# Nanobody changes at a helix-and-strand surface of ribosomal protein uL22

The nanobody covers a mixed surface on bacterial large ribosomal subunit protein uL22. Helices present hydrophobic and acidic side chains, a connecting loop offers arginine, tyrosine and exposed backbone, and a strand near the C-terminus provides an edge for backbone pairing. All structures and binding outcomes described here are computed predictions, not experimental measurements.

Target sequence: MEAKAVAKHVRISARKARLVANEVRGYGYQEAMDILKFTNKKASDMIIDLLNSAVSNAIQVNENVNPQDLFISKIYVDDGPIMKRYRPRARGRASRIRKRLSHITLVLSDKAKETEGK

Starting nanobody sequence: DVQLVESGGGLVQPGGSLRLSCAASGDTSGINSMGWYRQAPGKQRELVATITILGATRYADSVKGRFTISRDNAKNTVYLQMNSLRPEDTAVYYCNARKALDDPGVVHYWGQGTLVTVSS

Predicted starting complex, target first:
Amino acid sequence: MEAKAVAKHVRISARKARLVANEVRGYGYQEAMDILKFTNKKASDMIIDLLNSAVSNAIQVNENVNPQDLFISKIYVDDGPIMKRYRPRARGRASRIRKRLSHITLVLSDKAKETEGK
Amino acid sequence: DVQLVESGGGLVQPGGSLRLSCAASGDTSGINSMGWYRQAPGKQRELVATITILGATRYADSVKGRFTISRDNAKNTVYLQMNSLRPEDTAVYYCNARKALDDPGVVHYWGQGTLVTVSS
Repeated sequence: MEAKAVAKHVRISARKARLVANEVRGYGYQEAMDILKFTNKKASDMIIDLLNSAVSNAIQVNENVNPQDLFISKIYVDDGPIMKRYRPRARGRASRIRKRLSHITLVLSDKAKETEGK
Repeated sequence: DVQLVESGGGLVQPGGSLRLSCAASGDTSGINSMGWYRQAPGKQRELVATITILGATRYADSVKGRFTISRDNAKNTVYLQMNSLRPEDTAVYYCNARKALDDPGVVHYWGQGTLVTVSS
């Protein structure tokens, strides 16, 4: 079984989000939660929320699923739109600010795949 | 390929200390955690400690408070400080590096192992 959650228009750059996403890719649910709670980054809380959403989605599909048997089979970050803002300044001047947004996708599965490298 | 080179094993008395090192080389891109597993004769290999690139640590219950894992990401090297060693810590300690790939998932790389013997 698979369960998916997507966070769109998250207020973080894709680069910063990928640093945390890469930390947890392939881990089981509880292991990923432990890593994220230890990781003091802005994206950690965002991915905790996303992970909890994916678990809720899995339970909706099959109420008998045990979250402790689920693994993060996919997690990836896409660039979202760039939000352009102008901030008023003294004497009628304005400065441009740019806010990067991202889309984070997380998939849980009950089938982990682990192999040995050379 | 990833090569892992362990060092620091040996014979030590109960209550003693050892420090293990493991340096990763080769194609190290994509490694998201490194750590140590151990295997005593006739037993299954078990997790001892892992540390992620961003510094999240995990320990087996049997070593919490006695062992400390640390890392130097610039050198792709992890260390295991083992204090208050007990005879039950006797095992071959294997360095592990973990790559997480979208397809086919997780790939593990292993060192050759270094023997730790805790004996009077």

Numbering is sequential along each chain and follows no antibody scheme. In the starting model, the binder's first complementarity-determining region (CDR1) meets target Asn22 and Tyr27, and CDR2 lies against the helices. CDR3 reaches the target loop at Arg25 to Tyr27 and runs alongside target Lys113 to Gly117. Each candidate is made from the best design so far, the incumbent, and compared with it. Every change is in the binder.

## Arg98→Gln

Arg98 in CDR3 hydrogen-bonds to the backbone of target Arg25 and Gly26 and rests against target Tyr27. Replacing it with glutamine is predicted to be severely damaging, and the starting design remains the incumbent. The candidate cannot be placed reliably on the target. Glutamine can donate hydrogen bonds, but it probably lacks the reach and the flat, charged end that suit arginine to backbone carbonyls beside an aromatic ring.

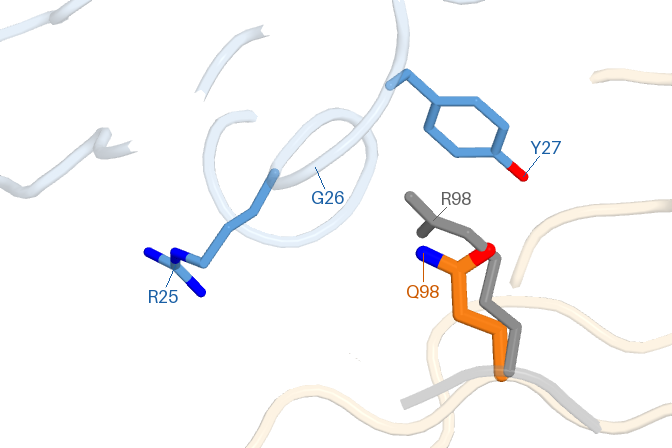
Arg98→Gln is overlaid on the incumbent's pose, with the old side chain in gray, the new one in orange, and target Arg25, Gly26 and Tyr27 in blue. In every panel, a dashed line is a polar contact in that particular model; the description keeps to bonds found in a majority of the models.

## Arg58→Lys

This candidate puts lysine in place of CDR2 Arg58, which lies against target Glu31 and forms a salt bridge with it. It ranks better and becomes the incumbent. Lys58 keeps the salt bridge without the packing, while binder Asn32 gains packing against target Glu23. The slimmer cation may let the neighboring loops settle differently while still pairing with the acid.

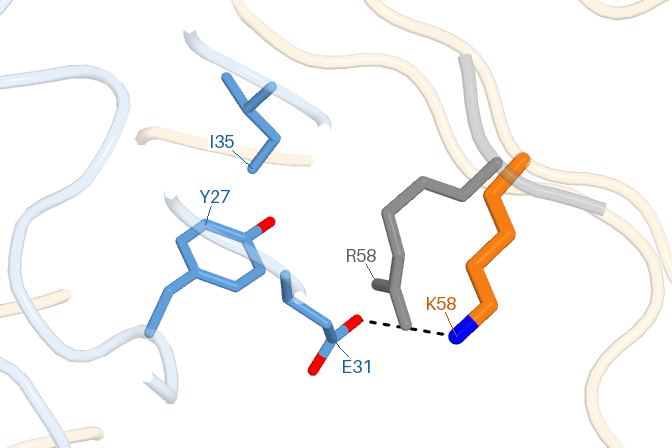
Arg58→Lys is shown with target Tyr27, Glu31 and Ile35.

## Leu54→Ser

Leu54 in CDR2 nestles among target Val20, Glu23, Thr39 and Lys41, and its backbone hydrogen-bonds to Glu23. With serine here, the candidate ranks far worse and is dropped. No dependable binding arrangement emerges. A small hydroxyl side chain probably leaves bare the nonpolar surface that leucine covers.

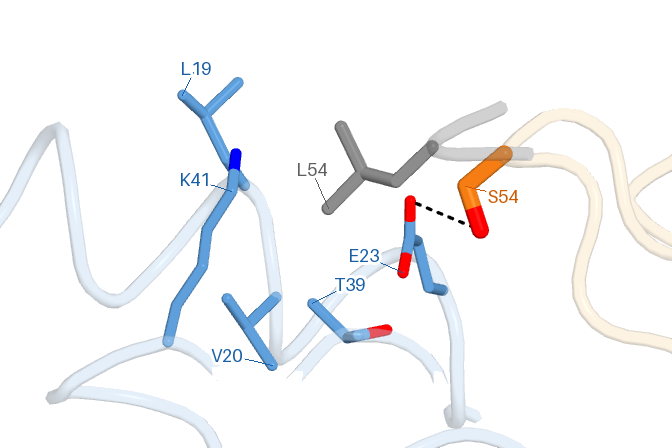
Leu54→Ser is shown among target Leu19, Val20, Glu23, Thr39 and Lys41.

## Gly55→Phe

Phenylalanine replaces CDR2 Gly55, which only grazes target Phe38. The change is predicted to be tolerated, with no clear gain, so the incumbent stands. Phe55 makes marginal contact with target Glu23 and Phe38, suggesting that a nearby aromatic partner is not enough to produce useful ring packing.

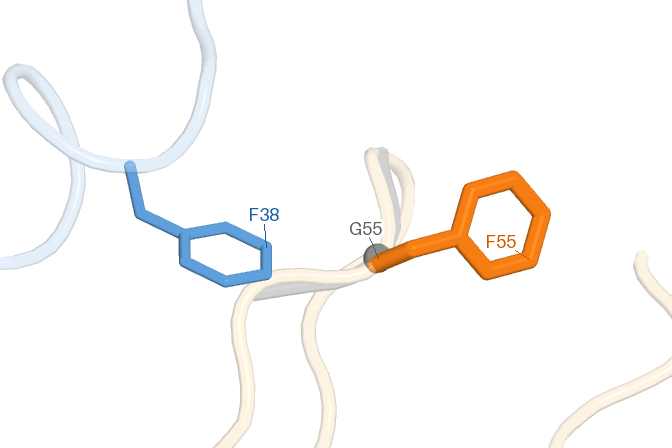
Gly55→Phe appears beside target Phe38.

## Arg98→Gly

Glycine removes the Arg98 side chain, which bonds to the target backbone at Arg25 and Gly26 and leans on Tyr27. This candidate underperforms heavily in silico, and arginine stays. Its position on the target is uncertain. Together with the glutamine result, this points to a need for a long hydrogen-bond donor that can reach the target loop.

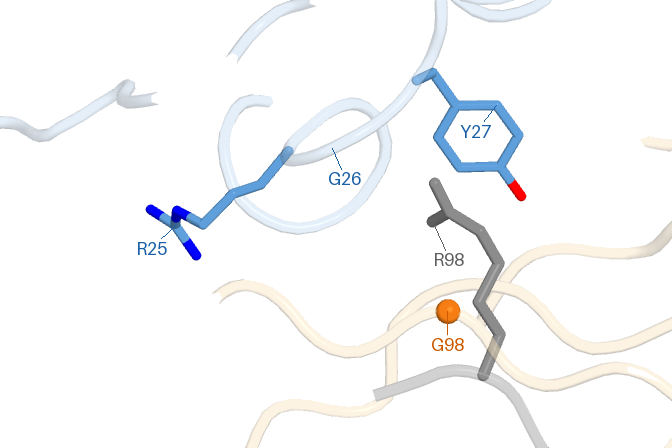
Arg98→Gly is shown with target Arg25, Gly26 and Tyr27.

## Leu54→Glu

Glutamate takes the place of Leu54, which contacts target Val20, Glu23, Thr39 and Lys41. The change is predicted to impair binding greatly and is not kept. The modelled complex is too uncertain to assign contacts. Although target Lys41 is nearby, a carboxylate is probably costly to bury against Val20 and may be repelled by Glu23.

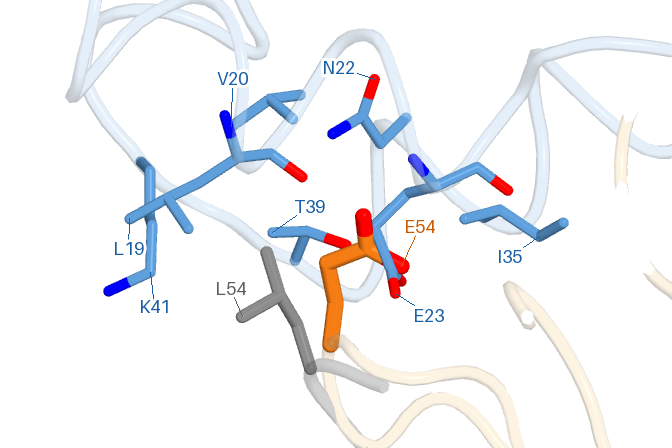
Leu54→Glu is overlaid on the incumbent's pose near target residues including Val20, Glu23, Thr39 and Lys41.

## His108→Gly

His108 in CDR3 hydrogen-bonds to target Glu114, while its backbone pairs with that of target Thr115 and Gly117. The glycine candidate ranks far worse, leaving the incumbent in place. It has no well-defined bound position. Glycine removes the side-chain bond and adds flexibility, and either effect could undermine pairing with the target strand.

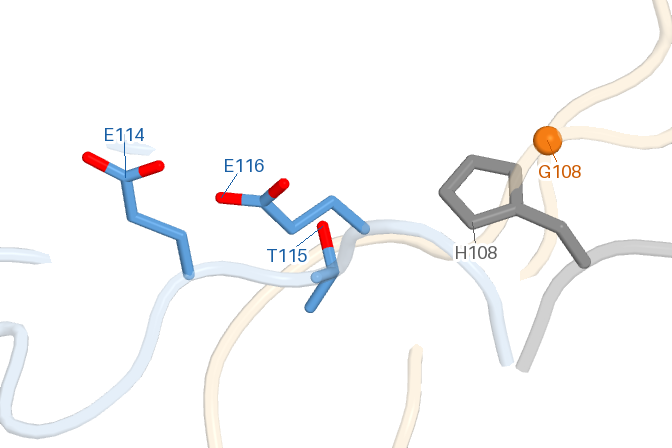
His108→Gly appears alongside target Glu114, Thr115 and Glu116.

## Leu101→Trp

Leu101 in CDR3, which brushes target Arg25, is changed to tryptophan. The ranking is essentially unchanged, and leucine is retained. Trp101 has the same glancing contact with Arg25. An indole ring can stack against arginine, but this position apparently does not hold it in a suitable orientation.

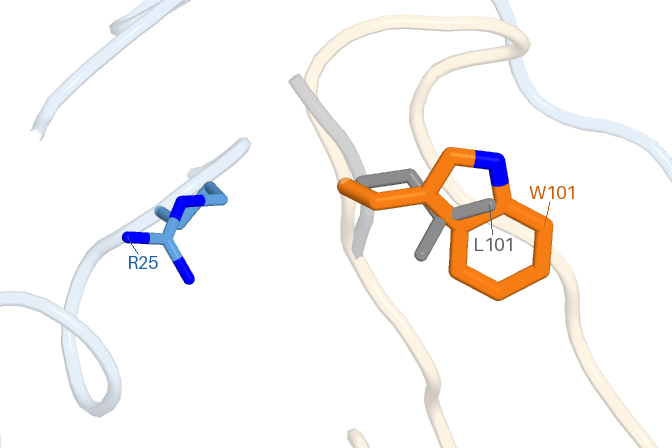
Leu101→Trp is shown near target Arg25.

## Val107→Ala

Alanine replaces CDR3 Val107, which makes only light contact with target Thr115, Glu116 and Gly117. The change is predicted to be damaging and is set aside. Ala107 grazes Thr115 alone. Elsewhere, binder Arg98 loses its bond to the backbone of target Arg25, binder Asp102 loses its salt bridge to that arginine, and binder His108 loses its bond to target Glu114. Valine may therefore help hold CDR3 in shape.

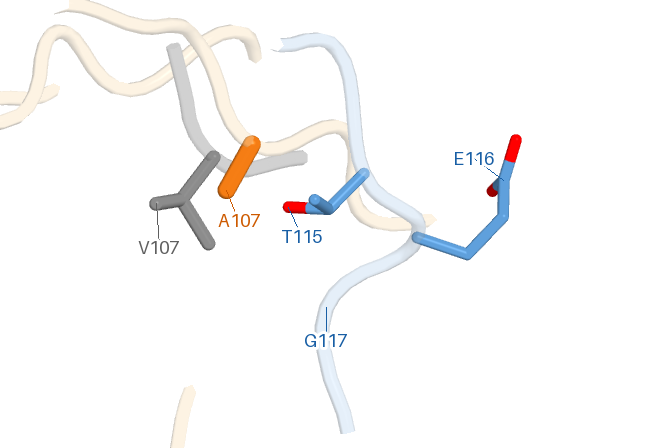
Val107→Ala is shown with target Thr115, Glu116 and Gly117.

## Ser33→Gly

Ser33 in CDR1 hydrogen-bonds to target Tyr27. Changing it to glycine is predicted to be tolerated but does not displace the incumbent. Gly33 keeps only slight contact with the tyrosine. The serine bond seems to add little net benefit, perhaps because water can satisfy the same groups.

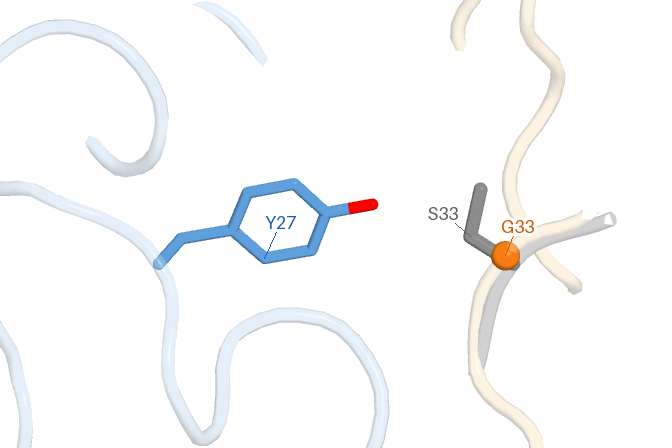
Ser33→Gly appears next to target Tyr27.

## Val106→Pro

Proline replaces CDR3 Val106, which sits against target Gly26 and Glu114 and pairs its backbone with target Lys113 and Thr115. Binding is predicted to be severely impaired, so valine stays. No trustworthy complex is obtained. Proline lacks a backbone amide hydrogen and restricts the chain's geometry, which probably disrupts strand pairing as well as valine's packing.

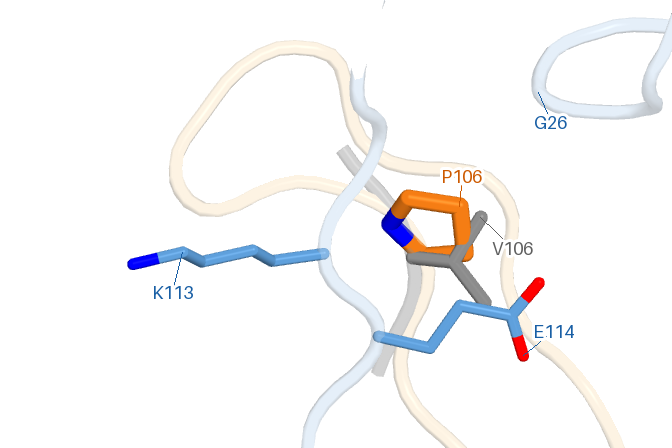
Val106→Pro is shown with target Gly26, Lys113 and Glu114.

## Thr57→Ser

Thr57 in CDR2, in faint contact with target Phe38, becomes serine. The candidate ranks about level with the incumbent and is not adopted. Ser57 contacts Phe38 just as lightly, so the threonine methyl group appears to contribute little.

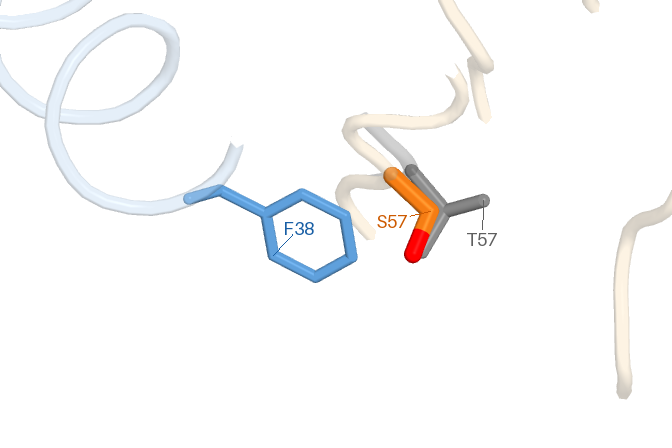
Thr57→Ser appears near target Phe38.

## Leu54→Arg

Arginine is introduced where Leu54 meets target Val20, Glu23, Thr39 and Lys41. The candidate underperforms by a wide margin in silico and is discarded. Its binding mode is unresolved. Arginine could in principle pair with target Glu23, but with serine and both signs of charge disfavored, a nonpolar fit seems to matter more here.

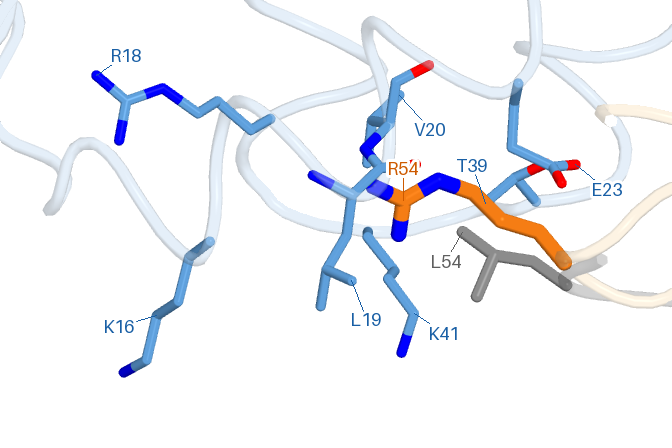
Leu54→Arg is overlaid on the incumbent's pose near target residues including Leu19, Val20, Glu23, Thr39 and Lys41.

## Val106→Ala

This change trims Val106 to alanine, where valine contacts target Gly26 and Glu114 and bonds through its backbone to Lys113 and Thr115. It is predicted to be highly damaging, and the incumbent is kept. The candidate has no reliable placement. Alanine retains the amide hydrogen that proline lacks, so that donor alone is apparently insufficient. Valine's packing and preference for an extended backbone could explain both results.

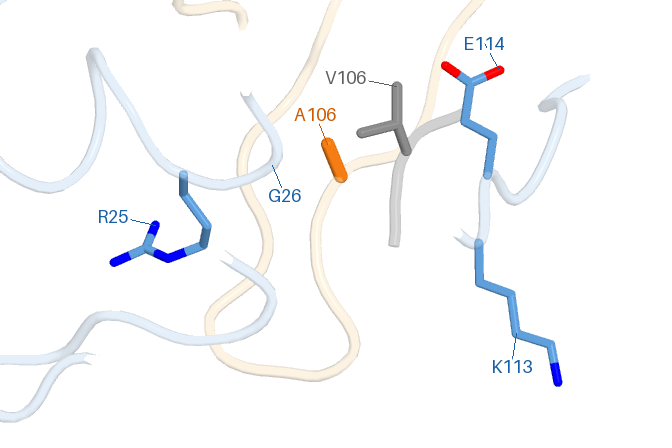
Val106→Ala is shown with target Arg25, Gly26, Lys113 and Glu114.

## Thr52→Val

Thr52 in CDR2 hydrogen-bonds to target Glu23 and lies against both Glu23 and Ile35. With valine in its place, the candidate ranks worse and is not carried forward. Val52 keeps the packing and adds contact with target Tyr27, but the hydrogen bond is gone. Because the side chains are similar in shape, the hydroxyl is probably worth more beside this carboxylate than extra nonpolar contact.

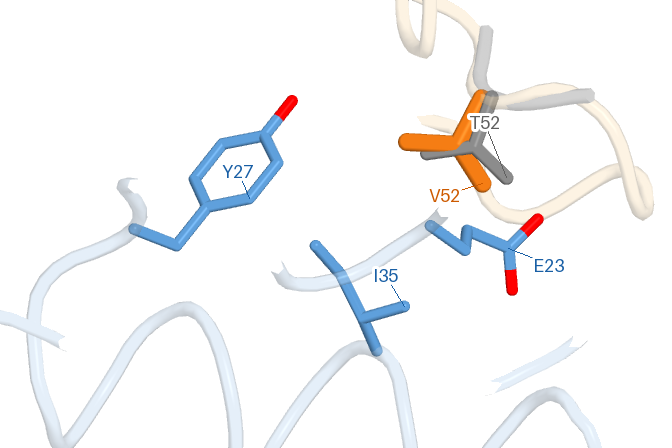
Thr52→Val appears among target Glu23, Tyr27 and Ile35.

## Ile53→Pro

Proline replaces CDR2 Ile53, whose backbone hydrogen-bonds to target Glu23. The change is predicted to be advantageous, and this candidate, which also carries Lys58, becomes the incumbent. Pro53 only skims Glu23 and lacks the backbone bond. Binder Asn32 also loses its packing against Glu23 and its bond to that residue's backbone. These contacts do not explain the gain, though proline may stiffen CDR2 in a shape suited to the helices.

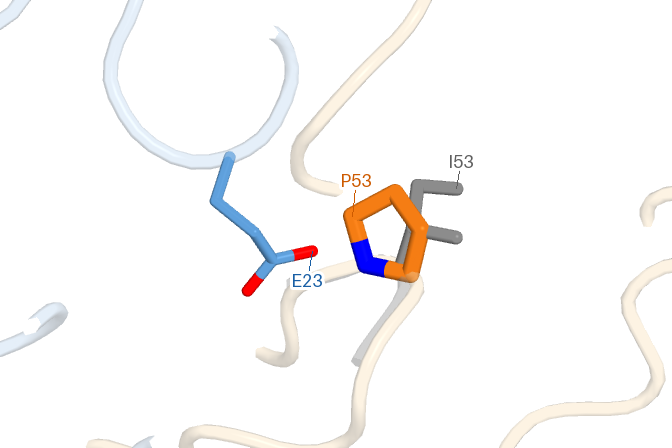
Ile53→Pro is shown beside target Glu23.

## Gly55→Phe

In the present incumbent, Gly55 has no persistent contact with the target. Substituting phenylalanine leaves the ranking about the same, and glycine remains. Phe55 brushes target Phe38, and binder Ala56 gains packing against that ring. Modest extra contact in this area appears to bring little benefit.

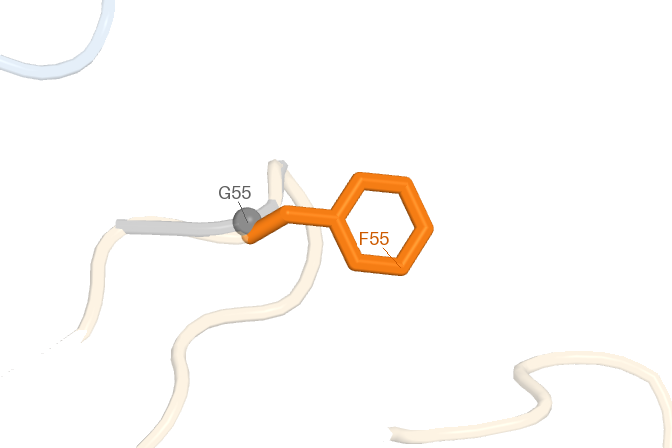
Gly55→Phe is shown with no target residue close enough to be drawn.

## Leu54→Val

Valine replaces Leu54, which now lies against target Leu19, Val20, Glu23 and Thr39 and keeps its backbone bond to Glu23. The candidate ranks far worse, so leucine is retained. The prediction does not settle on a credible complex. Valine is nonpolar but shorter and branched closer to the backbone, suggesting that this site needs leucine's reach and shape as well as its hydrophobicity.

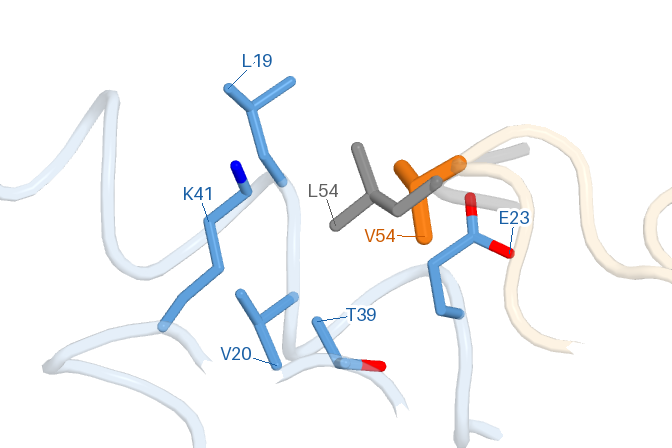
Leu54→Val is shown among target Leu19, Val20, Glu23, Thr39 and Lys41.

## Ser33→Gly

Ser33, still hydrogen-bonded to target Tyr27, is changed to glycine in the present incumbent. The predicted effect is neutral, and serine stays. Gly33 has only marginal contact with Tyr27. Binder Asn32 regains its packing against target Glu23 and its bond to that backbone, and its own backbone bonds to Tyr27. Meanwhile, binder Asp102 loses packing against target Lys74 and a bond to the backbone of target Ile75. These gains and losses may roughly cancel.

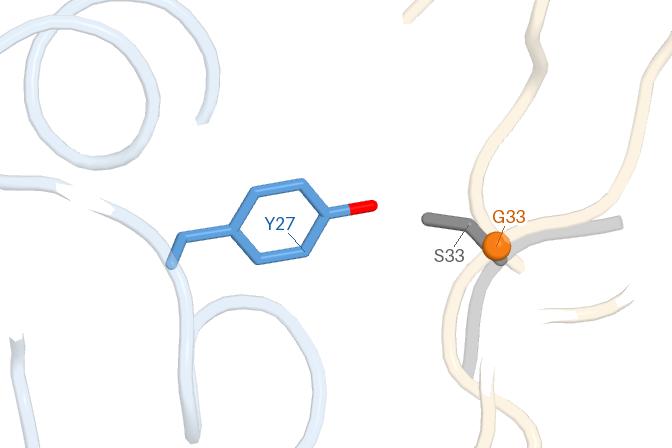
Ser33→Gly is shown with target Tyr27.

## The final design

The best design overall carries Ile53→Pro/Arg58→Lys. It ranks far better than the starting nanobody, and its interface is predicted with confidence.

Final nanobody sequence: DVQLVESGGGLVQPGGSLRLSCAASGDTSGINSMGWYRQAPGKQRELVATITPLGATKYADSVKGRFTISRDNAKNTVYLQMNSLRPEDTAVYYCNARKALDDPGVVHYWGQGTLVTVSS

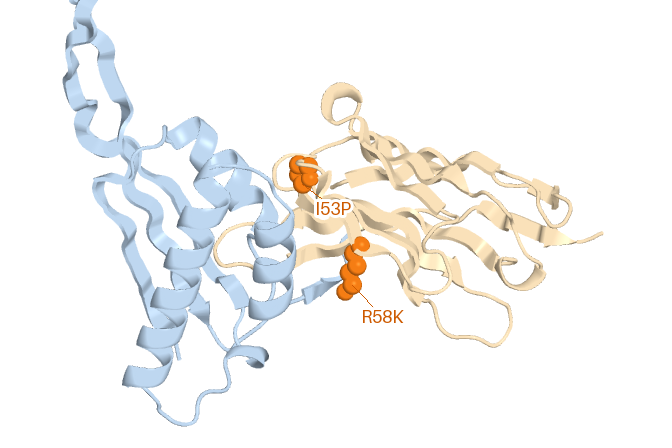
The whole final complex shows the target in pale blue and the binder in pale orange, with the Ile53→Pro/Arg58→Lys side chains as orange spheres.

## What the predictions favor against uL22

At the target helices, the predictions favor a closely fitted CDR2. Binder position 54 calls for leucine against target Leu19, Val20, Glu23 and Thr39, and position 52 prefers threonine, whose hydroxyl can bond to Glu23. Proline is favored over isoleucine at 53, possibly for loop shape. Lysine is favored over arginine at 58, although its salt bridge to target Glu31 is not among the final model's main contacts.

At the target loop and C-terminal strand, CDR3 carries the modelled interface. Binder Arg98 supplies a long, cationic donor for the backbone of target Arg25 and Gly26, while binder Asp102, which is not varied, pairs with the charge of Arg25. Binder Val106 and His108 lie along the target strand, providing branched nonpolar packing and a hydrogen bond to target Glu114, respectively. Between them, Val107 appears to support the loop despite little direct contact.

The predictions argue against polar, charged or shorter side chains at binder position 54, loss of the hydroxyl at 52, shortening Arg98, trimming the side chains at 106 to 108, and proline at 106. The tested changes at 33, 55, 57 and 101 are tolerated, but adding aromatic bulk at 55 or 101 brings no predicted gain in binding.